Editing an antibody against a putative Se/S carrier protein-like domain

The target is the putative Se/S carrier protein-like domain-containing protein from Eubacteriales.

Target sequence: MDKYYILTFQNTLGAINGESTLKERKMKIEIMPTPTSITKSCGISIKVKNEDIDEIKKLASENKINIKNVYFKDDYGYKICEF

Starting antibody Fv, numbered sequentially along each chain: VH: EVQLVESGGGLVQPGGSLRLSCAASGFTFSDYDMNWVRQAPGKGLEWVGEIIILDDEITTHYAESVKGRFTISRDDSKNSLYLQMNSLKTEDTAVYYCAREIGGVGEGEEVDYGFDPWGQGTTVTVSS VL: DIVMTQTPLSLSVTPGQPASISCKSSQSGPFGILDRLLNWVLQKPGQSPQRLIYEASKRASGVPDRFSGSGSGTDFTLKISRVEAEDVGVYYCMQLLGPPTFGQGTKLEIK

None of these antibodies has been made or tested; every structure and binding outcome is a computed prediction.

Compare the starting design with one carrying aspartate in place of light-chain Pro30. Which is predicted to bind more tightly?

Result: The starting design, which remains our working design. The proline, in CDR-L1, rests against target Tyr5 and Phe72. Aspartate only grazes Tyr5, and the antibody shifts on the target. A charged group that prefers water is probably a poor partner for these aromatic rings.

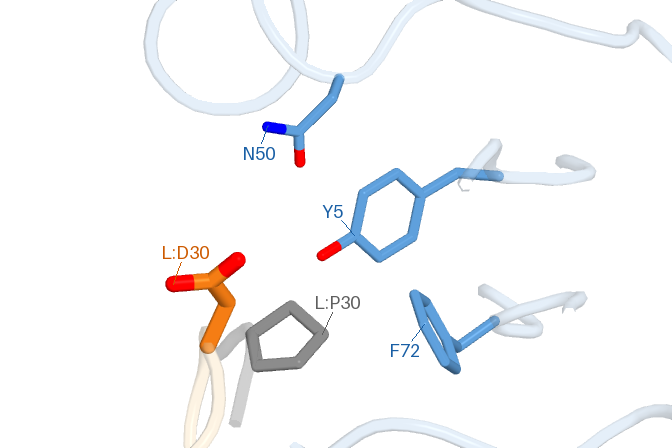
Aspartate in place of light-chain Pro30 near target Tyr5 and Phe72, with the old side chain gray, the new one orange and target residues blue. Dashes in these pictures mark polar contacts in a single prediction; the text goes by what most predictions agree on, which may be fewer bonds.

Does phenylalanine in place of light-chain Ile33 help or harm predicted binding?

Result: It harms it greatly, so isoleucine stays. This CDR-L1 residue lies against target Phe72 and Lys79. With phenylalanine, the antibody cannot be placed reliably, leaving no new contacts to read. The ring may simply be too large for the space.

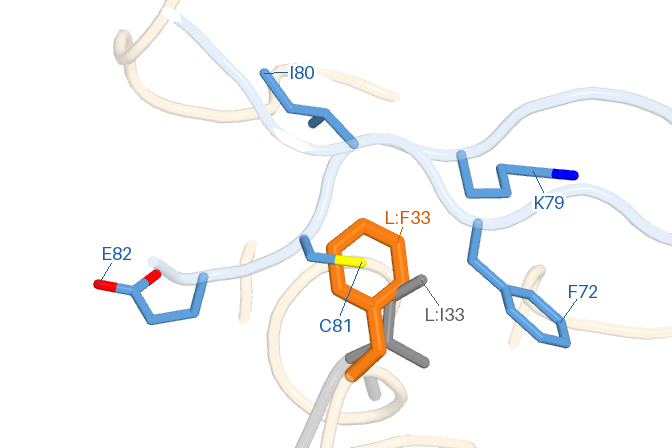
Phenylalanine in place of light-chain Ile33, overlaid on the earlier pose near target Phe72 and Lys79.

Consider tryptophan in place of heavy-chain Ile52. Does it raise, lower or preserve predicted binding?

Result: It lowers it sharply, and the edit is dropped. The isoleucine, in CDR-H2, meets the ring of target Tyr76. The tryptophan design has no dependable pose, so crowding by the bulky indole is only a guess.

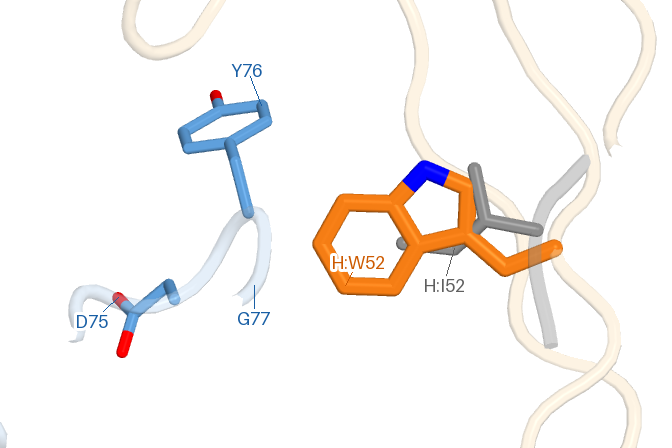
Tryptophan in place of heavy-chain Ile52, overlaid on the earlier pose near target Tyr76.

Now take alanine in place of light-chain Pro30 together with leucine in place of light-chain Pro99. Is this or the working design expected to bind more tightly?

Result: The working design, by far, so both prolines stay. Light-chain Pro30 contacts target Tyr5 and Phe72, while Pro99, in CDR-L3, contacts target Tyr76. Without them, no trustworthy complex emerges. Proline stiffens a loop and sits well against aromatic rings, and either role could matter, but we cannot divide the blame between the edits.

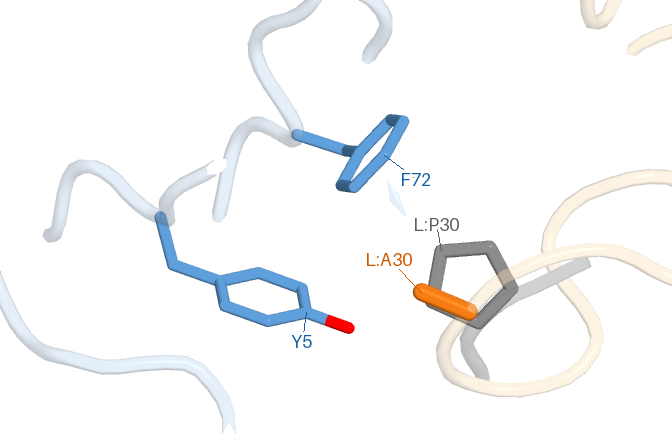
Alanine in place of light-chain Pro30, overlaid on the earlier pose near target Tyr5 and Phe72.

Is aspartate in place of heavy-chain Glu107 predicted to help or harm binding?

Result: It helps, and joins the working design. The glutamate, in CDR-H3, touches target Thr39 and forms a salt bridge with target Lys68. Aspartate hydrogen-bonds to target Thr8, Asn69 and Tyr71, nestles against Thr8, Ile38 and Lys68, and pairs its backbone with that of target Ile38. The charge is unchanged, so the shorter reach probably suits this polar site better. The gain comes despite a lost backbone hydrogen bond between heavy-chain Asp55 and target Ser37.

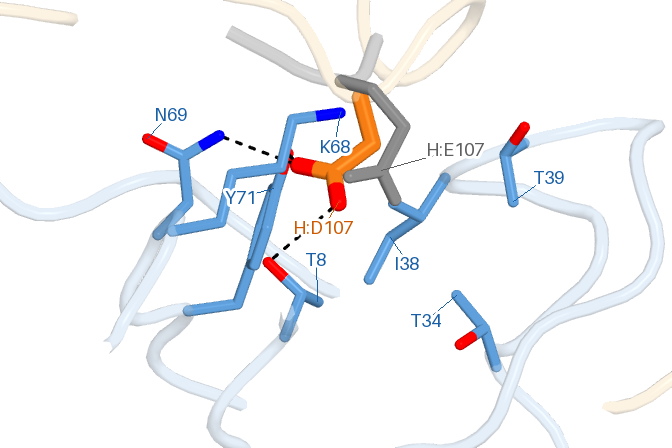
Aspartate in place of heavy-chain Glu107 among target Thr8, Ile38, Lys68, Asn69 and Tyr71.

Consider arginine in place of light-chain Gly32 with asparagine in place of light-chain Arg36. Does predicted binding rise, fall or hold?

Result: It rises, and both CDR-L1 edits are carried forward. At position 32, arginine only brushes target Glu82, as glycine does. At position 36, asparagine gives up the salt bridge to Glu82 but stays against target Ile80 and adds a hydrogen bond to its backbone. Light-chain Ile33 now reaches Ile80 too. A short amide plausibly suits this stretch of target backbone, though neither edit is tried alone.

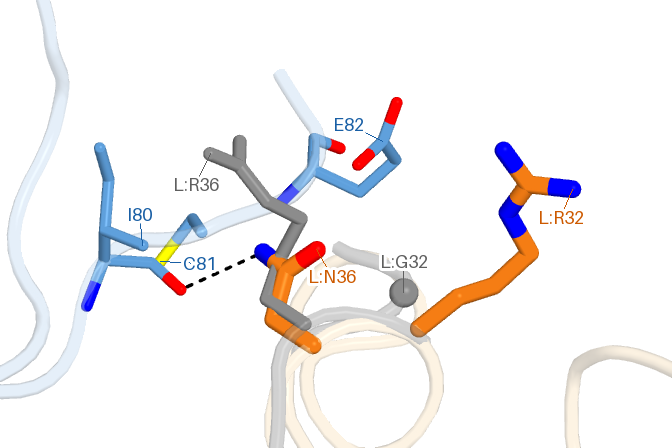
Arginine in place of light-chain Gly32 and asparagine in place of light-chain Arg36 near target Ile80, Cys81 and Glu82.

Set valine in place of heavy-chain Leu54 against the working design. Which has the stronger predicted binding?

Result: Neither; they look equivalent, and leucine stays. From CDR-H2, leucine covers target Lys73, Gly77 and Tyr78, whereas valine reaches only Gly77. Heavy-chain Asp56 also loses its hydrogen bond to target Thr36. New contacts may compensate, including a salt bridge from heavy-chain Asp55 to target Lys73.

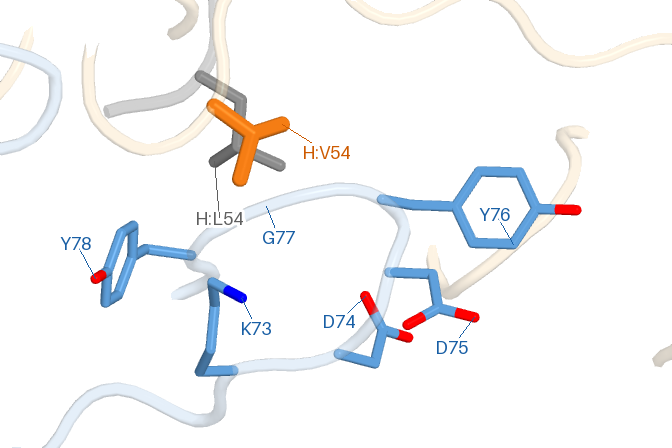
Valine in place of heavy-chain Leu54 near target Lys73, Gly77 and Tyr78.

Does isoleucine in place of heavy-chain Val105 help or harm modelled binding?

Result: Neither, really, so valine is retained. This CDR-H3 valine just skims target Ser37, while isoleucine settles against target Ile80. An added hydrophobic contact does not by itself guarantee a better prediction.

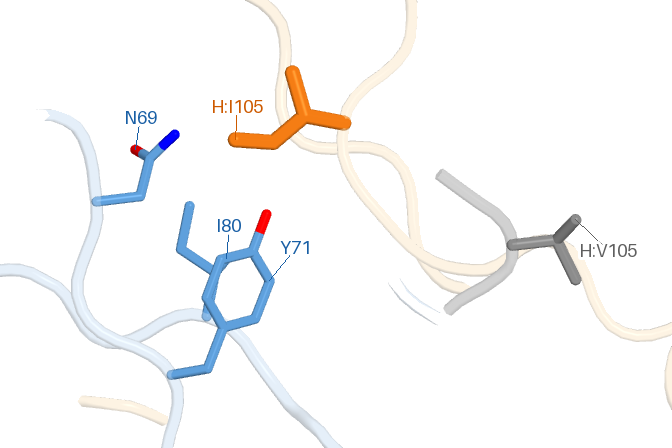
Isoleucine in place of heavy-chain Val105 near target Asn69, Tyr71 and Ile80, with the old binder overlaid on the new pose.

Take asparagine in place of light-chain Ile33. Does it raise, lower or preserve computed binding?

Result: It lowers it steeply and is discarded. In the working design, isoleucine fits among target Phe72, Lys79, Ile80 and Cys81. Asparagine keeps only Cys81, and heavy-chain Leu54 parts from target Gly77. A polar amide likely cannot replace the nonpolar surface that fills this space.

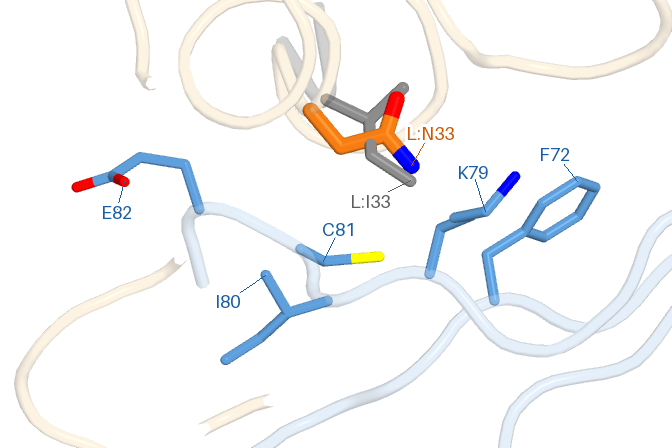
Asparagine in place of light-chain Ile33 near target Phe72, Lys79, Ile80 and Cys81.

Which is predicted to bind more tightly, a design with isoleucine in place of light-chain Pro99 or the working design?

Result: The working design, which stands. Both side chains lie against target Tyr76, and the variant even gains a backbone hydrogen bond between heavy-chain Gly108 and target Ile38. The contacts do not explain the loss; perhaps proline holds CDR-L3 in a useful shape.

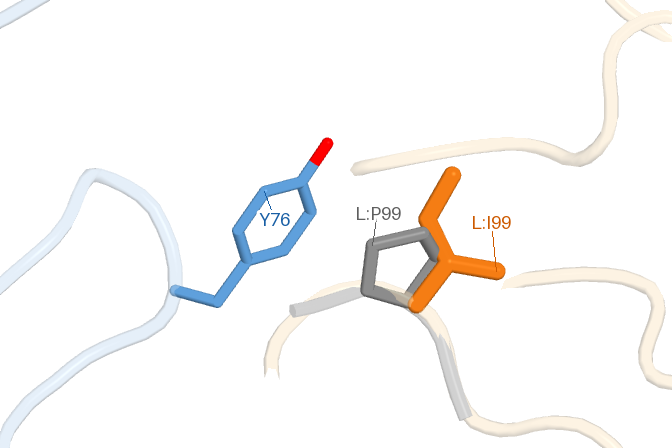
Isoleucine in place of light-chain Pro99 beside target Tyr76.

Suppose we have methionine in place of heavy-chain Asp55 and isoleucine in place of light-chain Phe31. Does the pair help or harm predicted binding?

Result: It harms it badly, and neither edit is kept. Methionine loses aspartate's hydrogen bond to target Tyr78 and scarcely reaches that residue, while neighbouring heavy-chain Leu54 comes away from target Lys73, Gly77 and Tyr78. In CDR-L1, isoleucine retains phenylalanine's contacts with target Tyr5, Ile53, Cys81 and Phe83, but not Lys57. New hydrogen bonds from this loop to the backbone of target Cys81 and Glu82 do not rescue the design. Either edit, or both, could be responsible.

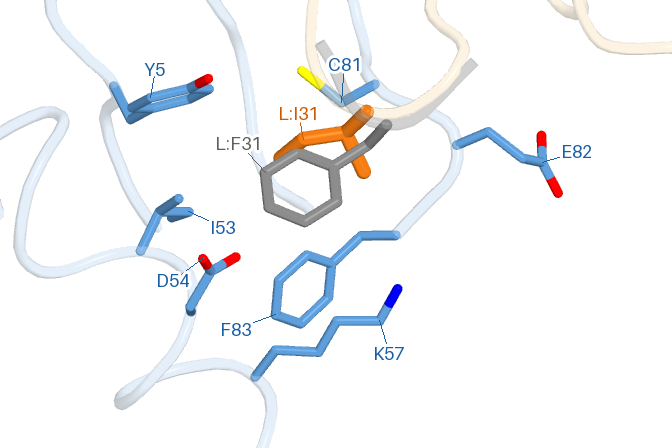
Isoleucine in place of light-chain Phe31 near target Tyr5, Ile53, Lys57 and Phe83.

Consider tyrosine in place of light-chain Phe31 with tryptophan in place of light-chain Pro99. Is binding expected to rise, fall or hold?

Result: It falls a long way, and both edits are dropped. The phenylalanine occupies a largely hydrophobic pocket, and the proline meets target Tyr76. The variant yields no reliable pose. A buried hydroxyl could be costly, as could a bulky ring replacing proline, but this design cannot separate the two.

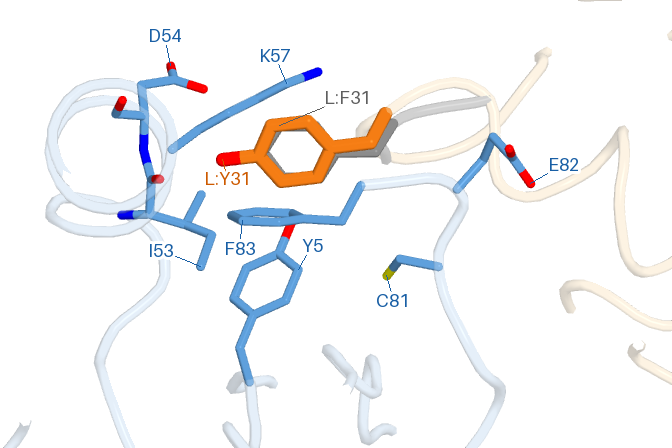
Tyrosine in place of light-chain Phe31, overlaid on the earlier pose near target Tyr5, Ile53, Lys57 and Phe83.

Compare the working design with one carrying tyrosine in place of heavy-chain Ile102. Which is modelled to bind more tightly?

Result: The tyrosine variant, which becomes the working design. Neither residue makes lasting contact with the target from this CDR-H3 position. Further along the loop, however, heavy-chain Asp107 regains its hydrogen bond and packing with target Thr8 and its backbone pairing with target Ile38, contacts that have slipped since it was introduced. The tyrosine may act indirectly, by steadying the loop.

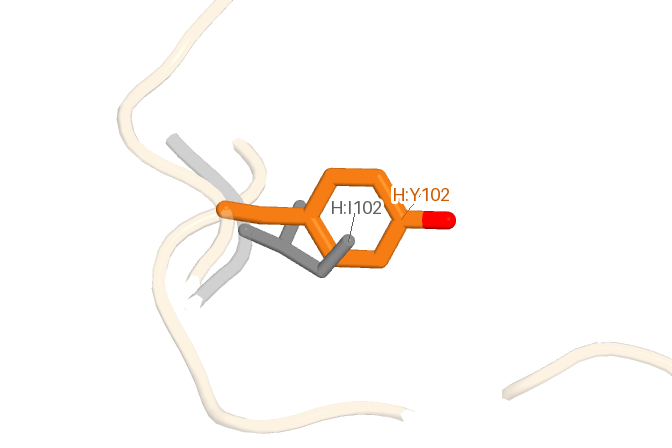
Tyrosine in place of heavy-chain Ile102, with no target residue near enough to draw.

Is leucine in place of light-chain Ile33 expected to help or harm binding?

Result: It harms it severely, so isoleucine stays. Leucine still meets target Phe72, Lys79 and Cys81 but misses Ile80. Heavy-chain Asp107 loses its hydrogen bonds to target Thr8 and Ile38, although CDR-H2 gains contacts with target Thr36 and Ser37. Since an aromatic, a polar residue and now an isomer all fare much worse, isoleucine's exact shape seems to matter.

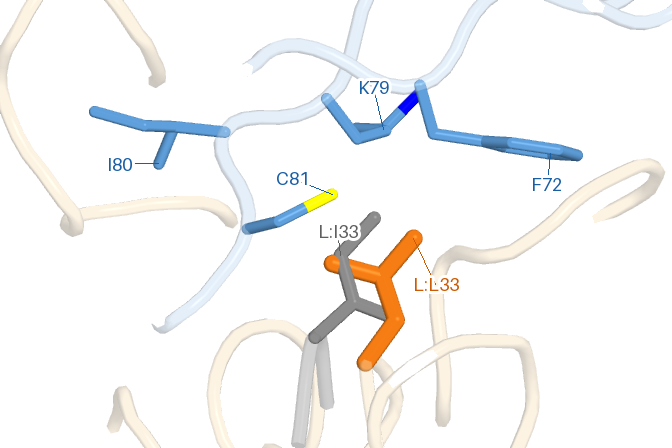
Leucine in place of light-chain Ile33 near target Phe72, Lys79, Ile80 and Cys81.

Consider valine in place of light-chain Pro99. Does it raise, lower or preserve predicted binding?

Result: It lowers it greatly, and proline remains. Valine keeps the contact with target Tyr76, but the heavy chain rearranges. Its Asp107 loses the bonds to target Thr8 and Ile38, its Glu109 picks up target Ile38 and Asn69, and its Asp31 pairs with target Lys40. As with isoleucine here, touching Tyr76 is not enough, which again suggests a role for proline's constrained backbone.

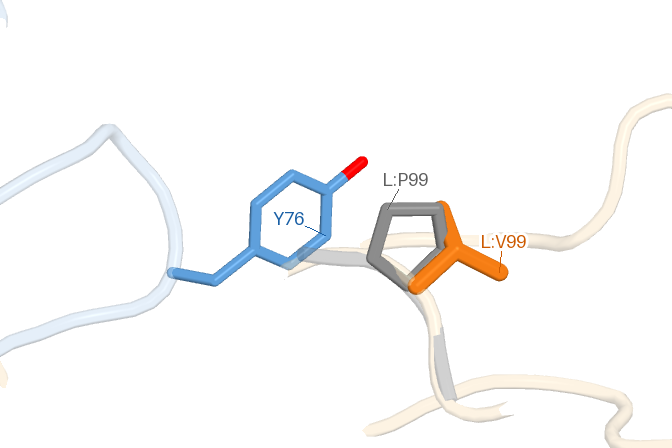
Valine in place of light-chain Pro99 beside target Tyr76.

Which has the tighter computed binding, the working design or one with phenylalanine in place of light-chain Asn36?

Result: The working design, by a wide margin, so asparagine stays. The ring lies along target Ile80, Cys81 and Glu82 but cannot supply the amide's hydrogen bond to the Ile80 backbone. Heavy-chain Asp107 again loses its bonds to target Thr8 and Ile38. Broader packing appears a poor trade for a well-placed polar group.

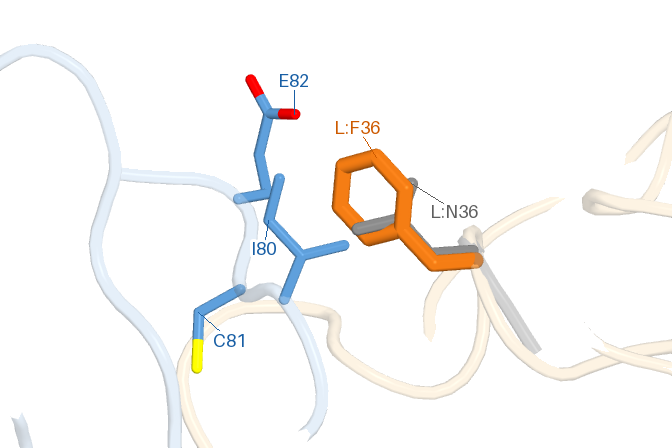
Phenylalanine in place of light-chain Asn36 near target Ile80, Cys81 and Glu82.

Does serine in place of heavy-chain Gly108 help or harm predicted binding?

Result: It harms it, and glycine is kept. The glycine backbone hydrogen-bonds to target Tyr71, whereas serine finds no steady partner on the target. Heavy-chain Asp107 exchanges its bonds to target Thr8 and Ile38 for one to Thr39, and heavy-chain Gly106 takes over the pairing with Ile38. Glycine may permit a turn in CDR-H3 that other residues resist.

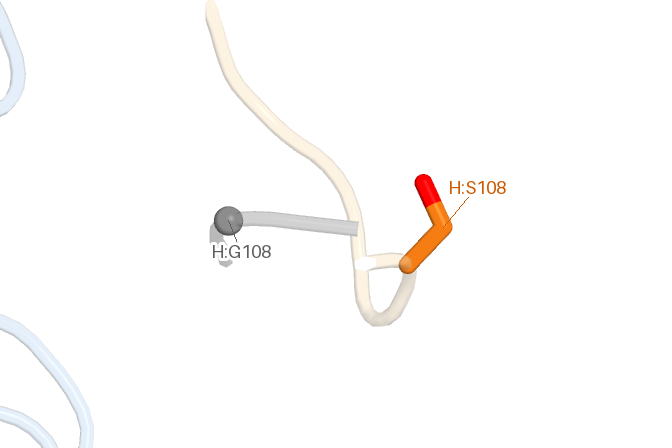
Serine in place of heavy-chain Gly108, with the old binder overlaid on the new pose and no target residue near enough to draw.

Consider glutamate in place of heavy-chain Asp107 with proline in place of heavy-chain Gly108. Does modelled binding rise, fall or hold?

Result: It falls, and neither edit is adopted. Glutamate keeps the salt bridge to target Lys68 but none of aspartate's hydrogen bonds. Proline leans on target Asn69 and Ile80, without glycine's bond to target Tyr71. Heavy-chain Val111 and light-chain Ile33 both lose touch with Ile80. The earlier single edits at these positions suggest that each change could contribute.

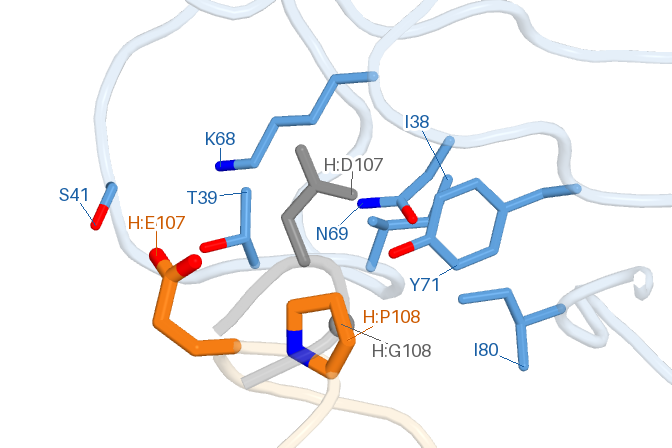
Glutamate in place of heavy-chain Asp107 and proline in place of heavy-chain Gly108 near target Lys68, Asn69, Tyr71 and Ile80.

The best design overall carries tyrosine in place of heavy-chain Ile102, aspartate in place of heavy-chain Glu107, arginine in place of light-chain Gly32 and asparagine in place of light-chain Arg36. It is predicted to bind far better than the starting design, through a confidently modelled interface.

Final sequence: VH: EVQLVESGGGLVQPGGSLRLSCAASGFTFSDYDMNWVRQAPGKGLEWVGEIIILDDEITTHYAESVKGRFTISRDDSKNSLYLQMNSLKTEDTAVYYCAREYGGVGDGEEVDYGFDPWGQGTTVTVSS VL: DIVMTQTPLSLSVTPGQPASISCKSSQSGPFRILDNLLNWVLQKPGQSPQRLIYEASKRASGVPDRFSGSGSGTDFTLKISRVEAEDVGVYYCMQLLGPPTFGQGTKLEIK

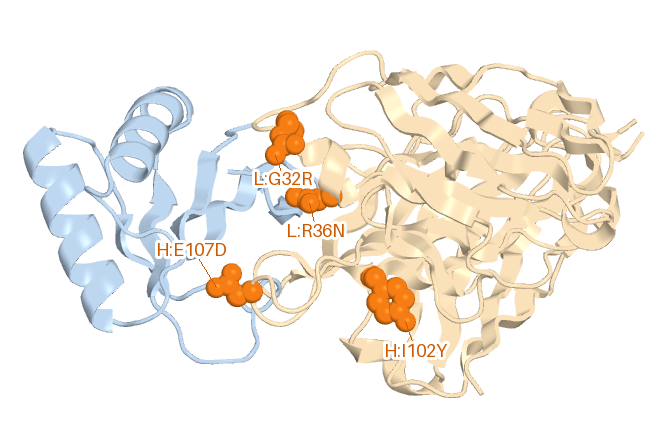
The whole final complex, with the target pale blue, the binder pale orange and the side chains that differ from the start as orange spheres.

What, then, does this target want from a binder? On the light chain, the predictions favor closely fitted nonpolar residues: Pro30 against target Tyr5 and Phe72, Ile33 between target Phe72 and the stretch from Lys79 to Cys81, and Pro99 against target Tyr76. Light-chain Phe31 fills the pocket around target Ile53 and Phe83, though it is never varied alone. A short amide at light-chain position 36, bonding to the backbone of target Ile80, is favored together with light-chain Arg32, which forms a salt bridge with target Glu82 in the final model.

On the heavy chain, the predictions favor a short acid at position 107, bonded to target Thr8, Ile38, Lys68, Asn69 and Tyr71, with glycine at 108 and tyrosine at 102 as a possible indirect support. Heavy-chain Ile52, Leu54 and Asp55 cover the target turn around Tyr76 and Tyr78, and heavy-chain Tyr113 holds target Lys79 and Ile80. Modest aliphatic swaps are tolerated at heavy-chain positions 54 and 105, without predicted gain.

The predictions argue against large rings at heavy-chain position 52 and light-chain positions 33 and 36, against replacing light-chain Pro30, light-chain Pro99 or heavy-chain Gly108, and against assuming that a similar side chain is an equivalent one. Here, shortening an acid by one carbon improves predicted binding, while moving the branch of an isoleucine greatly weakens it.